# A nanobody against a YabP/YqfC family sporulation protein

The starting design is a 125-residue nanobody that sets its three binding loops, CDR1 to CDR3, against strands and adjoining loops of its target, a YabP/YqfC family sporulation protein from Clostridia. Every structure and outcome here is computed, and none has been measured.

Target sequence: MGEKTDKVRFGLTGGTIRTEILGSRRLILEGCDGIVEYGAEEIGFRCGRQQVWVKGKNLQLVRVEEDSAVLTGKIEEVAYR

Starting design: QVQLVESGGGLVQAGGSLRLSCAASGSLDDYILVGWYRQAPGKQRELVAAIIARSVTKYADSVKGRFTISRGNAKNTVYLQMNSLSVEDTAVYYCAAGRTAPFGVSSLIDTADYWGQGTQVTVSS

Residues are numbered sequentially along each chain, not by an antibody scheme. In CDR1, Ile32 rests on the target's Ile35, Glu37 and Tyr38. In CDR2, Ala53 meets target Tyr38 and Leu61, and Val56 lies along target Leu61, Val62 and Val64. Binder Ser55 and Lys58 hydrogen-bond to the target backbone at Leu61 and Val64, respectively.

In CDR3, Thr100 leans on target Val36, while Ala101 and Phe103 form backbone-to-backbone hydrogen bonds with target Ile35 and Asp33, respectively. Phe103 sits among target residues Cys32 to Ile35, Phe45, Val64 and Glu66 to Ala69.

Each variant is made from, and compared with, the best design so far, called the template.

## S107G

What is the net effect of S107G on predicted binding? Essentially none. Position 107 lies in CDR3, and neither serine nor glycine keeps a lasting contact with the target, so the lost hydroxyl appears dispensable. The starting design remains the template.

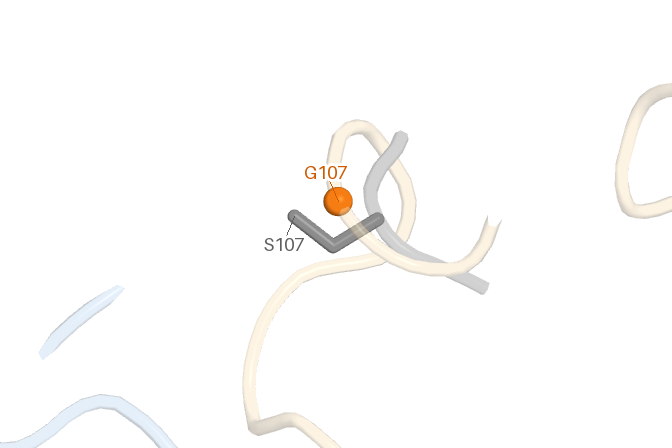
S107G, with the old side chain gray and the new residue orange; target residues are blue in close-ups, but none is near enough to be drawn here. These views use one predicted model apiece and draw its polar contacts as dashes; some don't hold up in repeat predictions, and the text doesn't count them.

## V56Y

Is the V56Y variant predicted to be a stronger binder than the template, or a weaker one? A weaker one. In CDR2, valine lies against target Leu61, Val62 and Val64. Tyrosine keeps only Val64, adding a hydrogen bond to its backbone. The large ring probably fits this hydrophobic strand less well than a branched aliphatic side chain, and the template is unchanged.

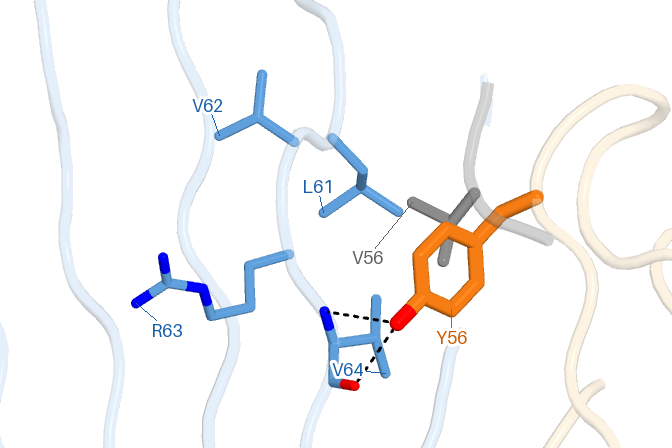
V56Y beside target Leu61, Val62, Arg63 and Val64.

## A53T

Does A53T tighten or loosen the modelled complex? It loosens it. Threonine touches target Tyr38 and Leu61 just as alanine does, but its CDR2 neighbour Val56 loses contact with target Val62. The added branch may nudge the loop away from the strand. Ala53 stays.

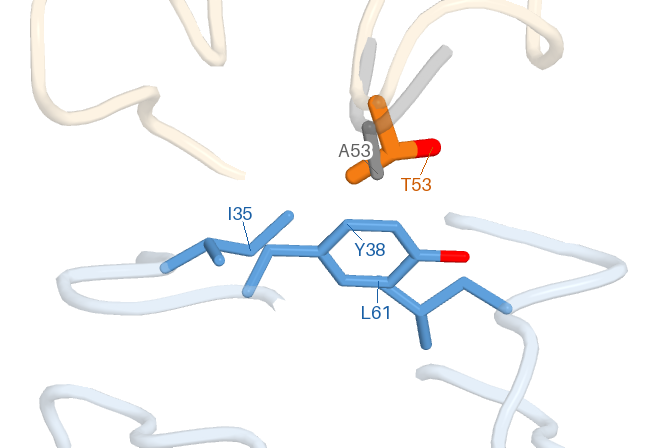
A53T with target Ile35, Tyr38 and Leu61.

## R99G/S106P

Does the R99G/S106P variant show enhanced predicted affinity over the template? No, greatly diminished. In the template, these CDR3 residues only graze the target, Arg99 at Val36 and Ser106 at Glu66. The variant cannot be placed on the target with confidence. Glycine frees a backbone and proline constrains it, so either could disturb the loop's shape, but their effects cannot be separated. Neither is kept.

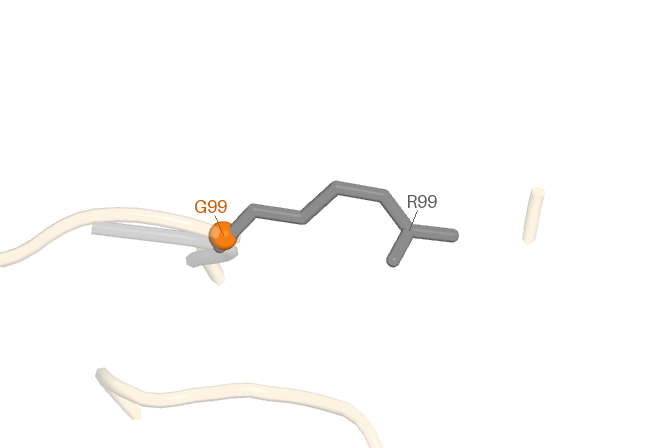
R99G, with no target residue close enough to be drawn.

## P102A/A112V

What happens to predicted binding when the template takes on P102A/A112V? There is a net gain. Both substitutions are in CDR3. Alanine at 102 brushes target Asp33, Gly34 and Arg46 as lightly as proline does, and position 112 has no persistent target contact before or after. The contacts do not explain the gain, and neither substitution can be credited alone. Both enter the template.

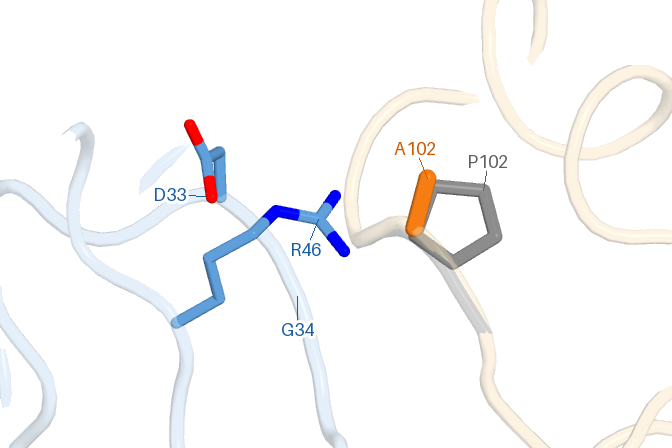
P102A near target Asp33, Gly34 and Arg46.

## T100Y

Which better describes the T100Y variant in the prediction, a stronger binder or a weaker one? A much weaker one. Threonine in CDR3 simply rests on target Val36. Tyrosine spreads over target Gly34, Ile35, Val36 and Arg46, hydrogen-bonding to Arg46 and to the backbone of Asp33 and Gly34. Meanwhile, binder Ile32 loses target Tyr38. Making room for the ring may cost more than its new contacts return, and Thr100 is retained.

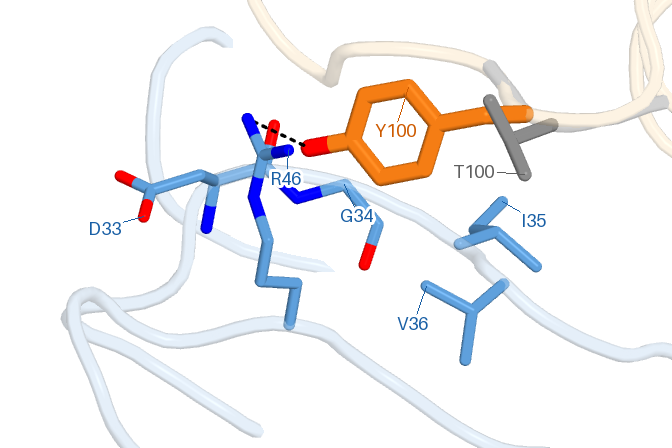
T100Y with target Asp33 to Val36 and Arg46.

## G104K

In the computational model, does G104K tighten or loosen the complex? It tightens it. Glycine at this CDR3 position hardly reaches target Glu66, whereas lysine lies against it. A positive charge suits an acidic neighbour, but no salt bridge is seen, and the benefit may come simply from replacing a flexible glycine next to binder Phe103. Lys104 joins the template.

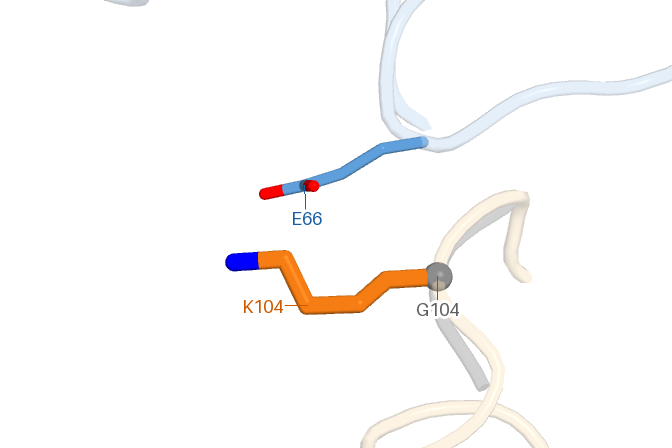
G104K beside target Glu66.

## A101N

Is predicted affinity enhanced in the A101N variant? No, it is sharply diminished. Ala101 pairs the CDR3 backbone with that of target Ile35, and with asparagine there is no reliable bound arrangement to inspect. Where two backbones approach so closely, a larger, polar side chain may crowd the pairing or compete for its hydrogen bond. The template keeps alanine.

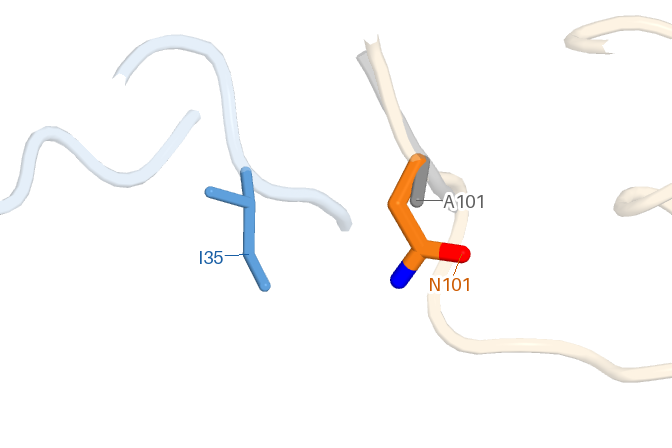
A101N with target Ile35.

## K104S

What net effect does K104S have on computed binding? No appreciable one. Serine only skims target Glu66, giving up both lysine's close contact and its charge. This suggests that neither is essential, and that the earlier gain at this position owes more to the removal of glycine. Lys104 stays in the template.

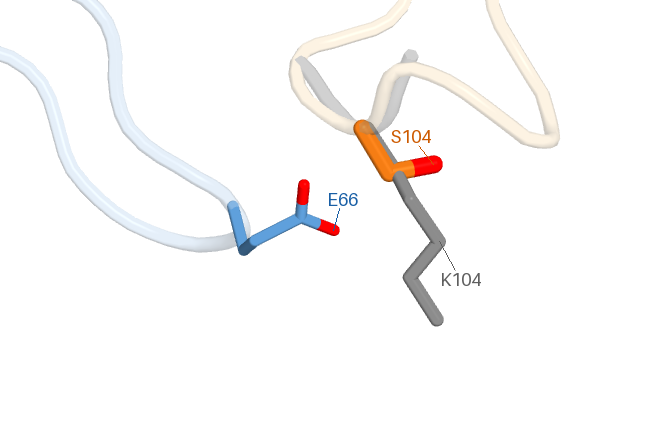
K104S beside target Glu66.

## A102N/K104N

Is the A102N/K104N variant expected to bind more strongly or more weakly than the template? Neither; it is predicted to bind about equally. In CDR3, Asn102 forms a hydrogen bond to target Arg46, where alanine has only glancing contact with target Asp33 and Gly34. Asn104 stays against target Glu66 and adds a hydrogen bond to it. Such bonds may do little more than replace bonds to water, though the substitutions could also offset each other. Neither is carried forward.

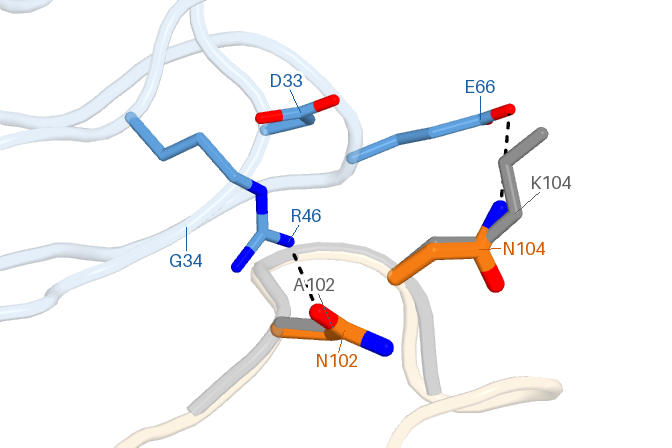
A102N/K104N with target Asp33, Gly34, Arg46 and Glu66.

## A53F

Is the modelled complex tighter or looser with A53F? Far looser. In the current template, Ala53 contacts target Tyr38. Phenylalanine also reaches target Ile43, Gln60 and Leu61, but binder Ile32 loses its contact with target Val36. Together with A53T, this suggests that the nanobody seats best with a very small side chain here, even though the surroundings are largely hydrophobic. Alanine remains.

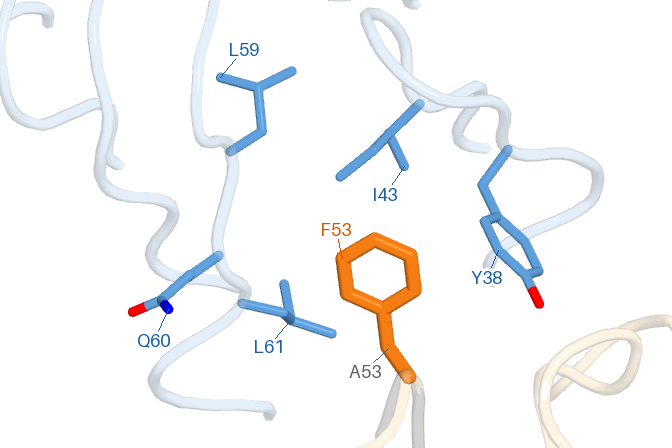
A53F, with the old binder laid onto the new pose, among target Tyr38, Ile43, Leu59, Gln60 and Leu61.

## I32L/F103L

Does I32L/F103L raise predicted affinity above the template's? No, it lowers it greatly. In CDR1, Leu32 touches the same target stretch as isoleucine, Ile35 to Tyr38. In CDR3, Leu103 keeps the backbone bond to target Asp33 but loses target Phe45, Glu66 and Ala69, while binder Lys104 gains a backbone hydrogen bond with Glu66. Leucine plausibly underfills the space the aromatic ring occupies, although a cost from I32L cannot be excluded. Both are dropped.

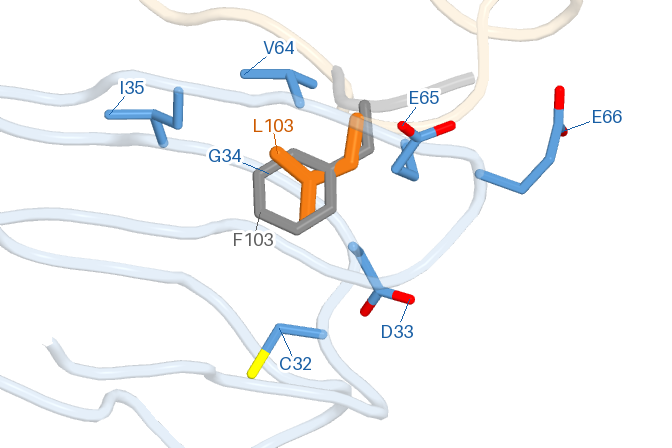
F103L among target Cys32 to Ile35 and Val64 to Glu66.

## T100D

What is the net effect on predicted binding of giving the template T100D? A net loss. Aspartate preserves threonine's contact with target Val36 and adds a salt bridge to target Arg46, so the contacts alone do not explain the result. Stripping water from a charged group beside a valine may cost more than the bridge repays. Thr100 stays.

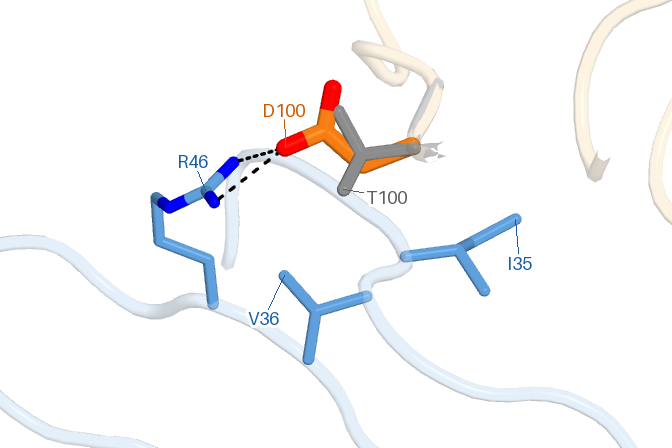
T100D with target Ile35, Val36 and Arg46.

## F103Y

Does F103Y make a stronger or a weaker binder in the model? A far weaker one. Tyrosine retains all of phenylalanine's contacts, including the backbone bond to target Asp33, and also touches target Glu65. The only chemical addition is a hydroxyl, which may be too bulky or too polar for this snug, partly hydrophobic site. The template keeps Phe103.

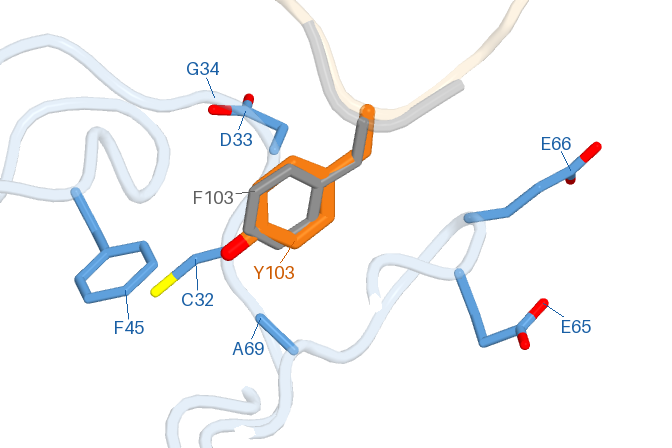
F103Y among target Cys32, Asp33, Gly34, Phe45, Glu65, Glu66 and Ala69.

## K58V

Does K58V tighten or loosen the computed complex? It loosens it. Lysine extends from CDR2 to lie against target Val64 and hydrogen-bond to its backbone. Valine is shorter, has no side-chain donor and makes no sustained contact with the target, which probably accounts for the loss. Lys58 is retained.

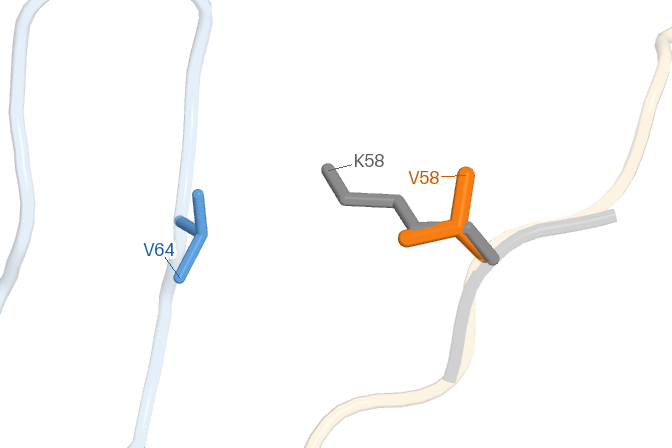
K58V near target Val64.

## V56I

Does the V56I variant show enhanced affinity in the prediction? Yes, enhanced. Like valine in the current template, isoleucine lies along target Leu61, Val62, Arg63 and Val64. It keeps the branched shape and adds one carbon, perhaps fitting the strand more closely without tyrosine's bulk.

The contacts alone do not explain the gain, since binder Ile32 loses target Val36, binder Arg54 loses target Tyr38, and binder Ser55 loses its hydrogen bond to target Leu61. Ile56 enters the template.

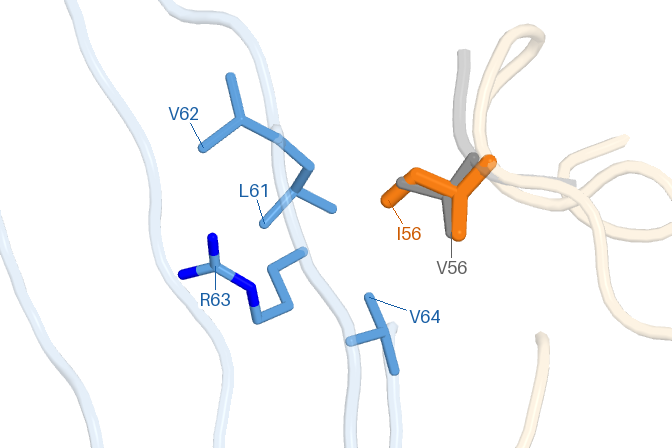
V56I along target Leu61, Val62, Arg63 and Val64.

## T100W

How does T100W change predicted binding overall? It brings a large loss. Tryptophan keeps the contact with target Val36 and extends to target Gly34 and Arg46. Over in CDR2, Ser55 regains its bond to the backbone of target Leu61, while Ala53 loses touch with that residue. As with tyrosine, a large ring at position 100 seems to alter how the other loops sit. The substitution is not kept.

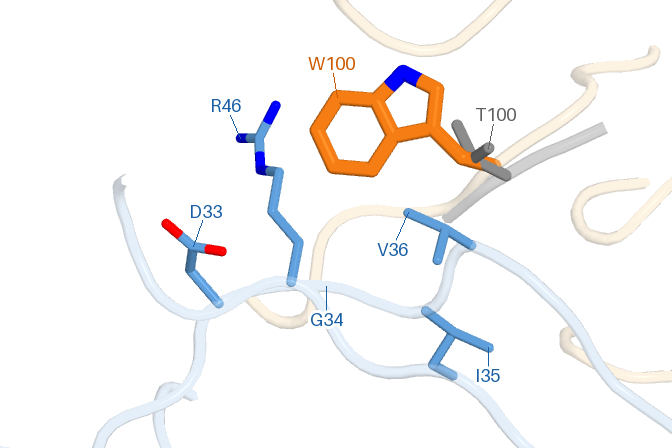
T100W with target Asp33 to Val36 and Arg46.

## The final design and what the target wants

The best design overall carries V56I/P102A/G104K/A112V. It is predicted to bind far better than the starting design, and its interface is modelled with confidence.

Final sequence: QVQLVESGGGLVQAGGSLRLSCAASGSLDDYILVGWYRQAPGKQRELVAAIIARSITKYADSVKGRFTISRGNAKNTVYLQMNSLSVEDTAVYYCAAGRTAAFKVSSLIDTVDYWGQGTQVTVSS

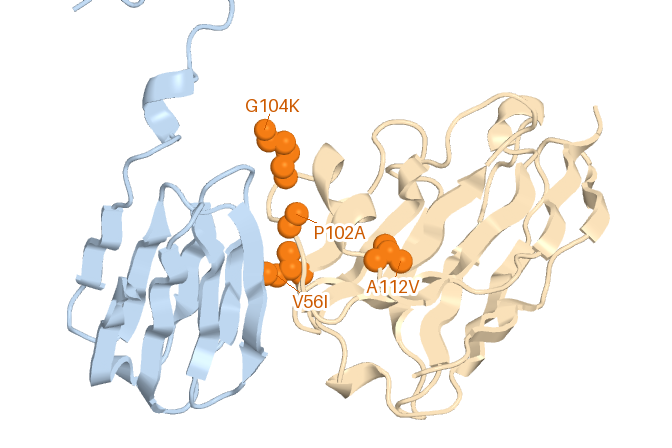
The whole final complex, with the target pale blue, the binder pale orange and the side chains that differ from the start as orange spheres.

The predictions favor a CDR3 that pairs its backbone with target Asp33 and Ile35. Along that loop, they prefer a compact, uncharged threonine at 100, a small alanine at 101 and phenylalanine at 103, whose ring reaches target Phe45 and Ala69. Binder positions 102 and 104 are more tolerant: lysine at 104 improves on glycine, and serine does about as well as lysine. Ala102 and Val112 are supported only as a pair.

In CDR2, the predictions favor a small alanine at 53 against target Tyr38 and Leu61, isoleucine at 56 along target Leu61 to Val64, and a long hydrogen-bond donor, lysine, at 58 to reach the backbone of target Val64. Ile32 in CDR1 completes the interface, though it is never varied alone.

They disfavor extra bulk at binder positions 53 and 101, aromatic rings at 56 and 100, aspartate at 100, tyrosine at 103 and valine at 58, as well as the pairs R99G/S106P and I32L/F103L. On this target, modelled binding appears to depend more on side chains that fit the available space than on added contacts or hydrogen bonds.